Student: The target is a CsbD-like domain-containing protein from Ramlibacter: MDQVQQLQRWGAAHGAARDAERQAALEGGDVRKKLQQQARALREQADRMHAEIYGQIGRRAELRPSA

The starting antibody Fv, with heavy (HC) and light (LC) chains each numbered sequentially, is: VH: QVQLQESGPGLVKPSETLSLTCTVSGGSTQPVFTLWGWIRQPPGKGLEWIGSIPQYGSAYYNPSLKSRVTISVDTSKNQFSLKMNSMTAADTAVYYCAREGYSPGPSNYQSIIVIFDYWGQGTLVTVSS VL: QSALTQPPSVSGAPGQRVAISCTGSSANIGGGYYVHWYQQLPRTAPKLLIYGDSQRASGVPDRFSGSQSGTSASLVITGLQPEDEADYFCQSFDFSDKANVFGTGTKVTVL

Folding the sequences together gives this model.
Amino acid sequence: MDQVQQLQRWGAAHGAARDAERQAALEGGDVRKKLQQQARALREQADRMHAEIYGQIGRRAELRPSA
Amino acid sequence: QVQLQESGPGLVKPSETLSLTCTVSGGSTQPVFTLWGWIRQPPGKGLEWIGSIPQYGSAYYNPSLKSRVTISVDTSKNQFSLKMNSMTAADTAVYYCAREGYSPGPSNYQSIIVIFDYWGQGTLVTVSS
Amino acid sequence: QSALTQPPSVSGAPGQRVAISCTGSSANIGGGYYVHWYQQLPRTAPKLLIYGDSQRASGVPDRFSGSQSGTSASLVITGLQPEDEADYFCQSFDFSDKANVFGTGTKVTVL
Repeated sequence: MDQVQQLQRWGAAHGAARDAERQAALEGGDVRKKLQQQARALREQADRMHAEIYGQIGRRAELRPSA
Repeated sequence: QVQLQESGPGLVKPSETLSLTCTVSGGSTQPVFTLWGWIRQPPGKGLEWIGSIPQYGSAYYNPSLKSRVTISVDTSKNQFSLKMNSMTAADTAVYYCAREGYSPGPSNYQSIIVIFDYWGQGTLVTVSS
Repeated sequence: QSALTQPPSVSGAPGQRVAISCTGSSANIGGGYYVHWYQQLPRTAPKLLIYGDSQRASGVPDRFSGSQSGTSASLVITGLQPEDEADYFCQSFDFSDKANVFGTGTKVTVL
């Protein structure tokens, strides 16, 4: 997977986490707690994706096999 | 055009905490594909990366400084900040904030380059009794 | 020791060619990480000069060129001008430290 695609996937994962955080903030009680748990999981996933990208940014990628 | 400006105290006592803020103008701290960095330069010496924070997510730190450094972003004020605990005379330096821009690689469209493409003017921080 | 190695200084007369080496290791330049170069004029902030080994930043004259091979990179200034008198730093990423790493810096003196 090329680095541009990895960065785009992170952007989408970040957006999903941000949307879940906003939805949780609109609720209360047990619904809010459930949504906060889901939002935390999405945030952790997005952070892992960026950390993997950061260790490889600025590295020459191998050429793709013939398209 | 993006402009960055450091602000904070120029004098810090030993063992105290440095707190610096970088204000971003002509742009936003909200671009999806950007990191915000802090770099320092002791007088007459070279550059040392302190850390960088992506617009969203956790900061990355120079391992030699990680135990006493915190970087954060305040998107509502178009600012990002540096806190550095337990300052000593060895920490006397010019402190720069900078933008780390993402760009496609020059010879391989599948790679990403991250470069410090905009720098603040720097602020001298002296650690003295 | 996580700095990239550069000569402390180089000098040349106006119009001459100077070259600045930047030597790293397999953990950074030799590991496939791009090299970037910054110019720091006296009492100013660094400014991006060359990125991605050889690409000139906007407004940089073509007398500045960069190259990379193996664990090393080089910045070449041809047609040396008085305004080129500055400190020059290379920069890459070190995989072992997961850290940005700058070179030790080279002062260019125009005679």

Tutor: The structures and binding effects are all computed, not measured, and may be mistaken.

Student: What does HC Gln110Gly + LC Asn100His do?

Tutor: The pair is predicted to improve binding. In CDR-H3, HC Gln110 lies against target Asp2 and shares a backbone hydrogen bond with target Gln3. Glycine gives up the former contact but extends the backbone pairing to target Val4, perhaps through its greater flexibility. LC His100 hydrogen-bonds to target Tyr54, as the asparagine does. This design alone cannot apportion credit, and both substitutions enter the parent sequence.

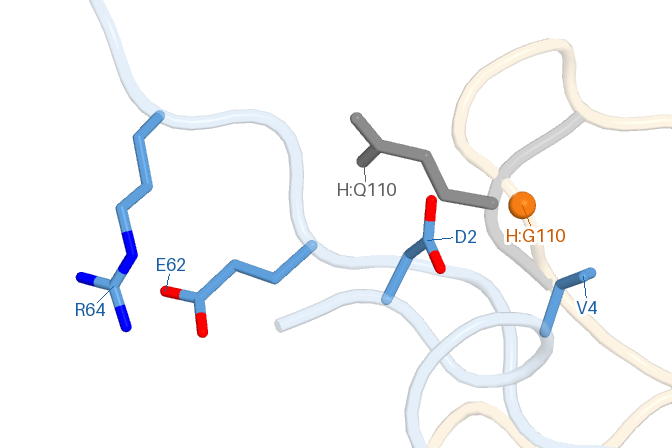
HC Gln110Gly near target Asp2 and Val4, with the old side chain gray, the new one orange and target residues blue. Here and below, any dashes link polar atoms that lie close in one sampled model; the description keeps to bonds found in a majority of the models.

Student: What about HC Val32Ile?

Tutor: Computed binding goes up. Valine in this CDR-H1 position rests on target Trp10, while isoleucine also reaches target Gln8. The extra carbon probably covers more of the helix while keeping a branched, nonpolar shape. HC Ile32 joins the parent sequence.

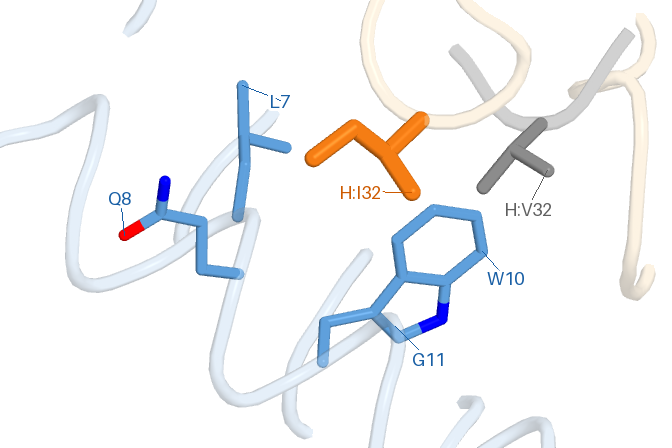
HC Val32Ile beside target Leu7, Gln8 and Trp10.

Student: How does LC Tyr34Glu fare?

Tutor: It is predicted to bind much more weakly. The CDR-L1 tyrosine lies along target Gly58, Arg59 and Arg60. Glutamate keeps the backbone hydrogen bond to Gly58 but packs only against Arg60, and HC Ile32 loses target Trp10. Even beside arginines, a negative charge apparently cannot replace the ring's broad surface. The tyrosine stays.

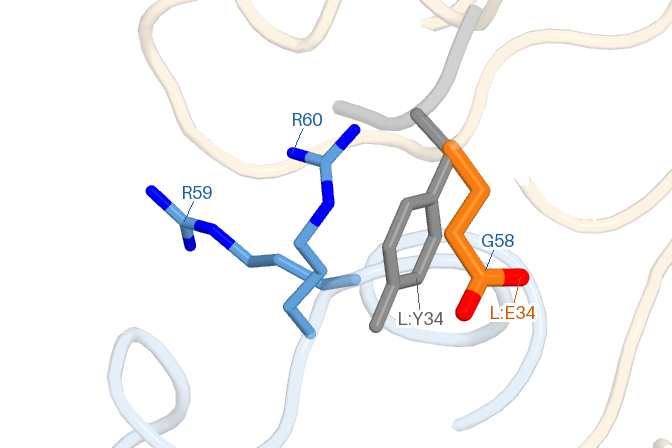
LC Tyr34Glu with target Gly58, Arg59 and Arg60.

Student: And HC Leu35Phe + HC Tyr109Ser?

Tutor: Computed binding goes down, so neither is kept. HC Leu35 contacts target Tyr54, whereas phenylalanine meets target Trp10 and His50. Meanwhile HC Ile32, Pro54 and Tyr60 lose interactions with target Trp10, His50 and Ala51, respectively, which suggests crowding. HC position 109 merely trades a glancing contact with target Asp2 for one with Ala61, but its share of the effect is unknown.

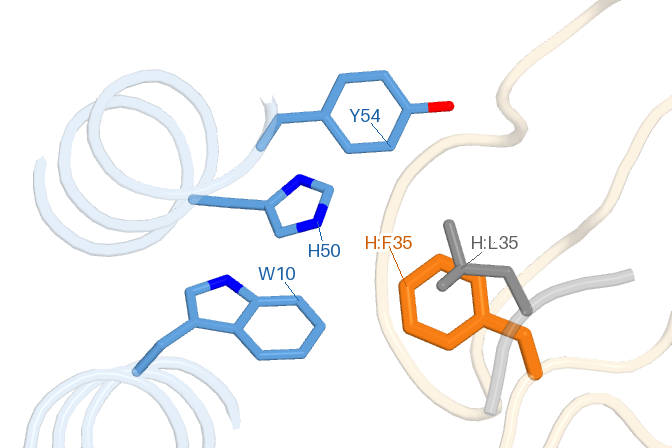
HC Leu35Phe among target Trp10, His50 and Tyr54.

Student: What happens with LC Phe93Leu?

Tutor: This substitution is predicted to impair binding and is dropped. The CDR-L3 phenylalanine only grazes target Gly55, and leucine is similarly peripheral to target Ile57 and Gly58. These contacts do not explain the decline.

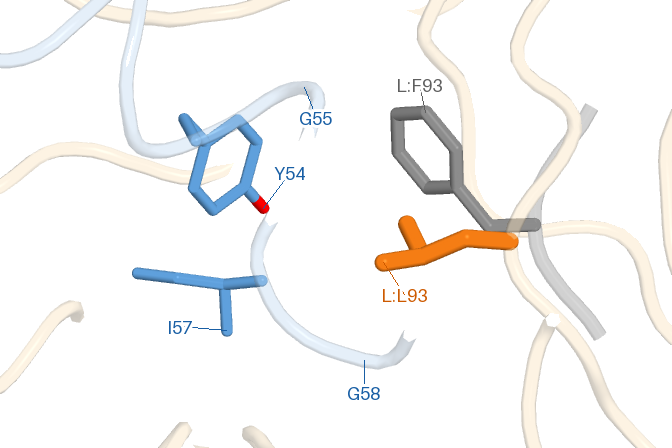
LC Phe93Leu near target Gly55, Ile57 and Gly58.

Student: What comes of HC Ile32Ser + HC Tyr109Glu?

Tutor: The design is predicted to bind more weakly, leaving the parent sequence unchanged. Where isoleucine sits against target Gln8 and Trp10, the small, polar serine hardly reaches Trp10. HC Glu109 just brushes target Arg64, without a salt bridge. Lost nonpolar packing is a plausible cause, though the substitutions are not separated.

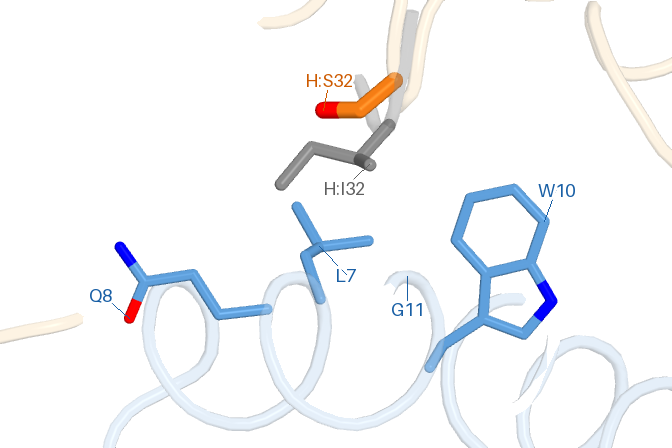
HC Ile32Ser beside target Gln8 and Trp10.

Student: What is the effect of LC Gly32Ile?

Tutor: Computed binding goes down sharply. This CDR-L1 glycine holds target Arg60 through its backbone. Isoleucine retains the backbone-to-backbone link but loses the other hydrogen bonding, and the antibody shifts on the target. Hydrogen bonds from LC Gly31 to target Arg59 and from HC Ser58 to target Asp47 disappear, as does HC Pro54's contact with target His50. The loop seems unable to accommodate this bulk, and glycine stays.

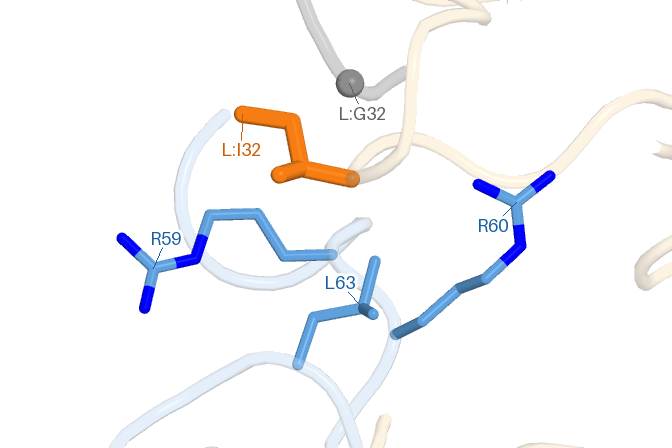
LC Gly32Ile with target Arg59, Arg60 and Leu63.

Student: How about HC Pro54Ser + LC Gly32Tyr?

Tutor: Together they are predicted to impair binding severely, and both are discarded. Proline in CDR-H2 leans on target His50, while serine finds no lasting partner. LC Tyr32, like isoleucine there, keeps only the backbone-to-backbone bond with target Arg60. Interactions with target Trp10, Ala51 and Tyr54 are also lost, although LC Phe93 gains contact with Tyr54. This fits a preference for LC Gly32, but either substitution could contribute.

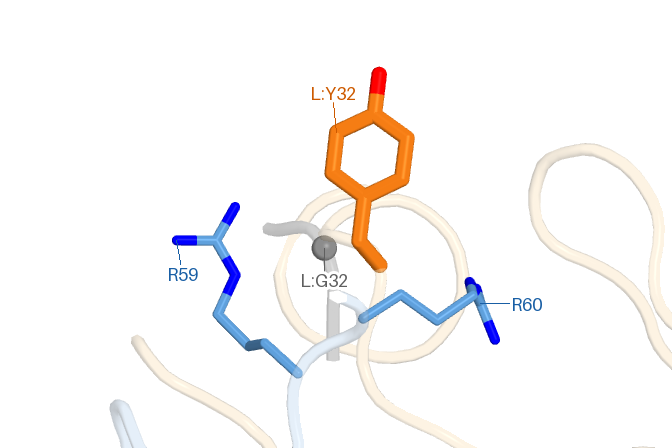
LC Gly32Tyr next to target Arg59 and Arg60.

Student: What does HC Tyr60Trp do?

Tutor: It is predicted to bind far more weakly. Both rings fit against target His50, Ala51 and Tyr54, but only tyrosine hydrogen-bonds to His50 and the Ala51 backbone. HC Ile32 also loses target Trp10. This CDR-H2 site probably needs tyrosine's hydrogen-bonding geometry as well as an aromatic surface, and the parent sequence retains it.

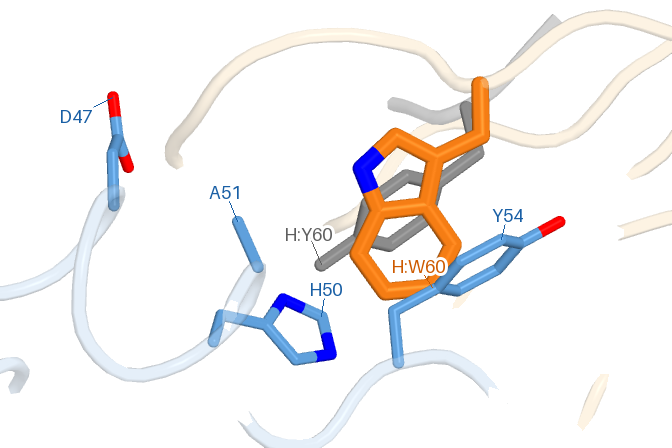
HC Tyr60Trp alongside target His50, Ala51 and Tyr54.

Student: And HC Leu35Tyr?

Tutor: Computed binding goes down steeply, so leucine remains. Tyrosine gains packing and a hydrogen bond with target His50 but leaves target Tyr54. LC Tyr33 and Phe93 pick up contacts, yet HC Ile32, Pro54 and Tyr60 suffer the same losses as in the design with HC Phe35. A ring here likely disturbs its neighbors more than a new hydrogen bond can repay.

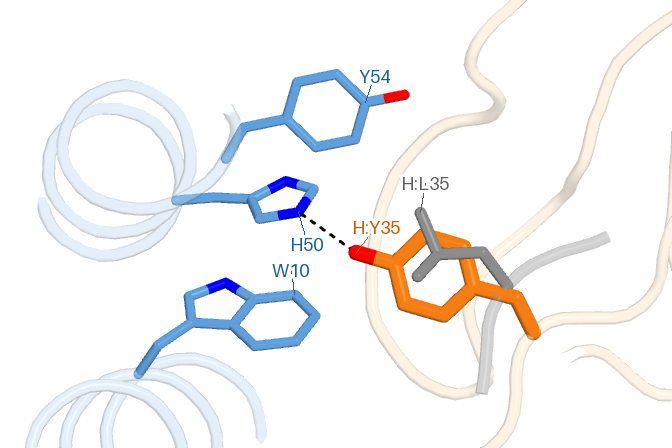
HC Leu35Tyr among target Trp10, His50 and Tyr54.

Student: How does HC Pro54Thr compare with the parent sequence?

Tutor: It is predicted to bind more weakly and is not kept. Threonine loses proline's contact with target His50 and makes no stable replacement. HC Ile32 and Phe33 also part from target Trp10 and Leu7, respectively. A short, polar side chain seems poorly suited to this aromatic patch.

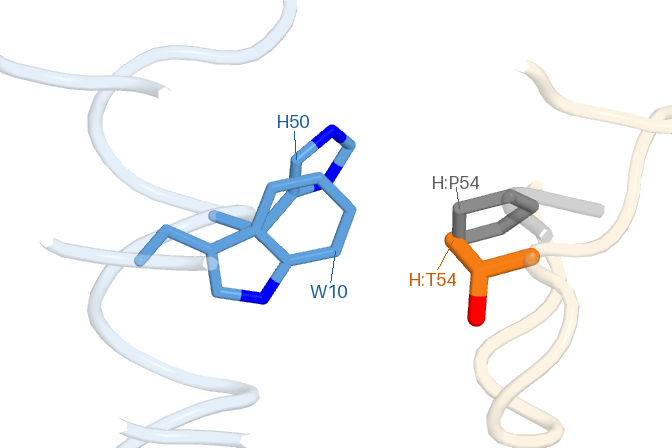
HC Pro54Thr near target Trp10 and His50.

Student: What about the reversion LC His100Asn?

Tutor: Computed binding is essentially unchanged. Either residue hydrogen-bonds to target Tyr54, and a new backbone bond from HC Ser58 to target Asp47 brings no clear benefit. This suggests that HC Gln110Gly supplies most of the first design's gain. Histidine stays in the parent sequence.

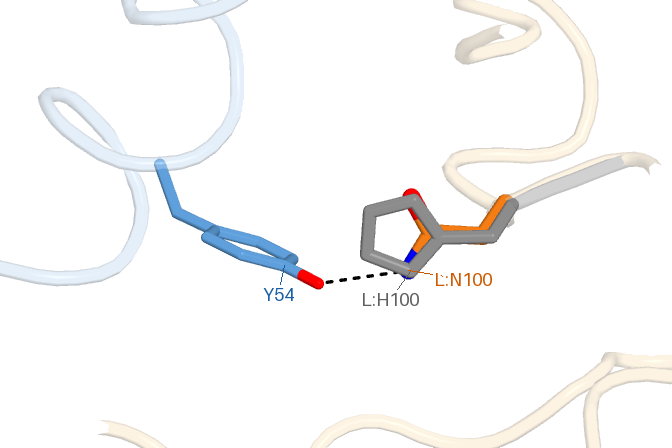
LC His100Asn beside target Tyr54.

Student: What happens with HC Phe33Leu + HC Gly57Tyr?

Tutor: The combination is predicted to impair binding and is set aside. Leucine preserves phenylalanine's contact with target Leu7. HC Gly57 only skims target His14, Arg43 and Asp47, whereas tyrosine settles against Asp47 and His50. Further packing appears elsewhere, but HC Ser58 loses its hydrogen bond to target Asp47. That loss or the smaller side chain at HC position 33 might be responsible; the contacts do not settle it.

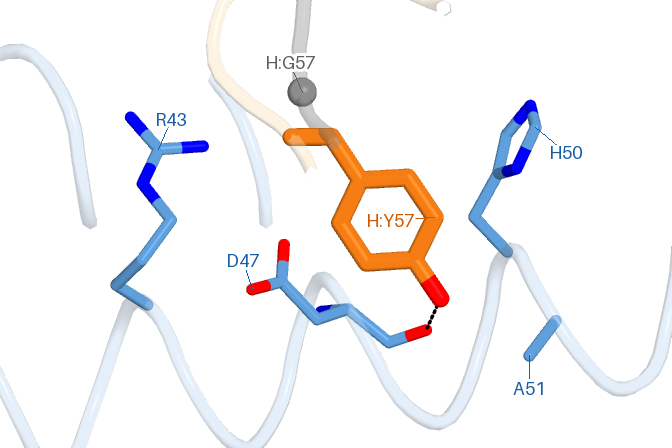
HC Gly57Tyr with target Arg43, Asp47 and His50.

Student: And LC Gly31Lys?

Tutor: Computed binding goes down. Lysine keeps glycine's backbone hydrogen bond to target Arg59 and adds packing against it, but brings a positive charge close to that arginine. Repulsion probably outweighs the added contact, and glycine is retained.

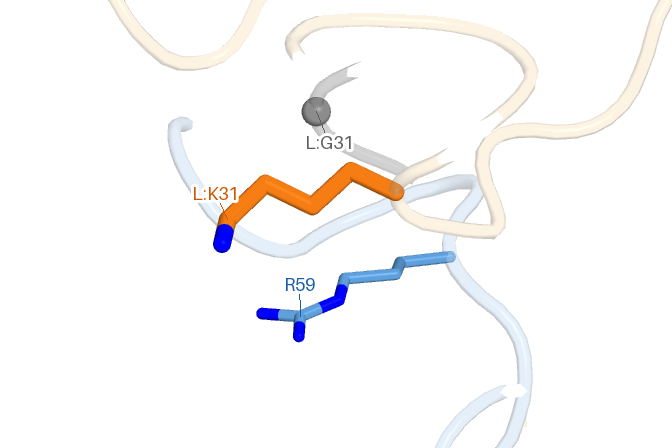
LC Gly31Lys next to target Arg59.

Student: What does HC Pro54Leu do?

Tutor: It is predicted to bind much more tightly. Leucine keeps proline's contact with target His50 and also reaches target Trp10, so a longer nonpolar side chain appears to bridge the rings. Nearby, HC Tyr56 leaves target His14 and hydrogen-bonds to target Arg18 and, through its own backbone, Arg43. HC Tyr109 gains target Leu63, while HC Ser58 loses its bond to target Asp47. The leucine is carried forward.

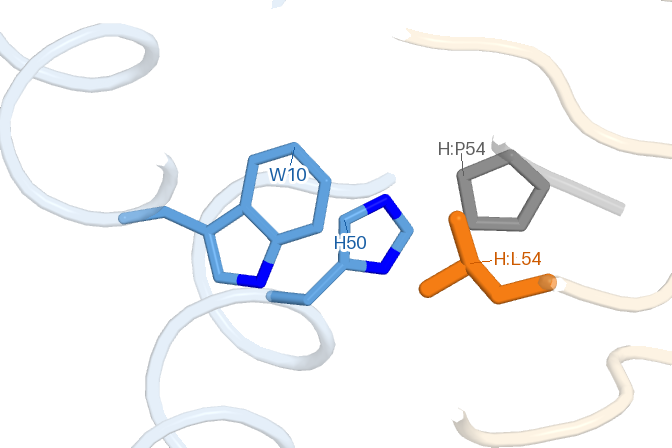
HC Pro54Leu near target Trp10 and His50.

Student: Which design is best overall?

Tutor: The one with HC Val32Ile + HC Pro54Leu + HC Gln110Gly + LC Asn100His. It is predicted to bind far more tightly than the start, with a confidently modelled interface. Its sequence is: VH: QVQLQESGPGLVKPSETLSLTCTVSGGSTQPIFTLWGWIRQPPGKGLEWIGSILQYGSAYYNPSLKSRVTISVDTSKNQFSLKMNSMTAADTAVYYCAREGYSPGPSNYGSIIVIFDYWGQGTLVTVSS VL: QSALTQPPSVSGAPGQRVAISCTGSSANIGGGYYVHWYQQLPRTAPKLLIYGDSQRASGVPDRFSGSQSGTSASLVITGLQPEDEADYFCQSFDFSDKAHVFGTGTKVTVL

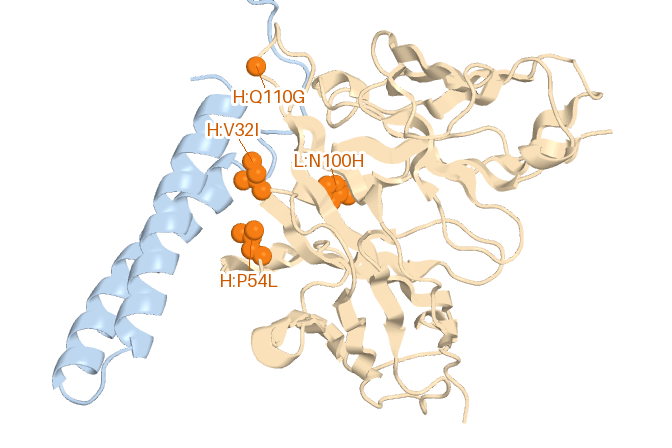
The final complex, with the target pale blue, the binder pale orange and side chains that differ from the start as orange spheres.

Student: So what does this target want from a binder?

Tutor: Around target Trp10, His50 and Tyr54, the predictions favor fitted aliphatic side chains, namely HC Leu54 and Leu35, together with the hydrogen-bonding ring of HC Tyr60. Isoleucine is favored over valine at HC position 32, although it is not a main contact in the final complex. LC position 100 accepts histidine or asparagine as a partner for target Tyr54, and LC position 93 prefers phenylalanine to leucine.

Along target Gly58 to Arg60, they favor close backbone pairing, with glycines at LC positions 31 and 32 and the ring of LC Tyr34. HC Gly110 appears to suit similar pairing with target Gln3 and Val4. HC Tyr102, Ile112 and Val114 cover target Ile57, and LC Asp53 forms a salt bridge with target Arg60, though no substitution tests these.

The predictions disfavor rings at HC position 35, short polar residues at HC position 54, tryptophan at HC position 60, bulk at LC position 32, glutamate at LC position 34 and positive charge beside target Arg59. Added size seems to help mainly where a nonpolar side chain can reach more of the helical surface around target Trp10 without crowding its neighbors.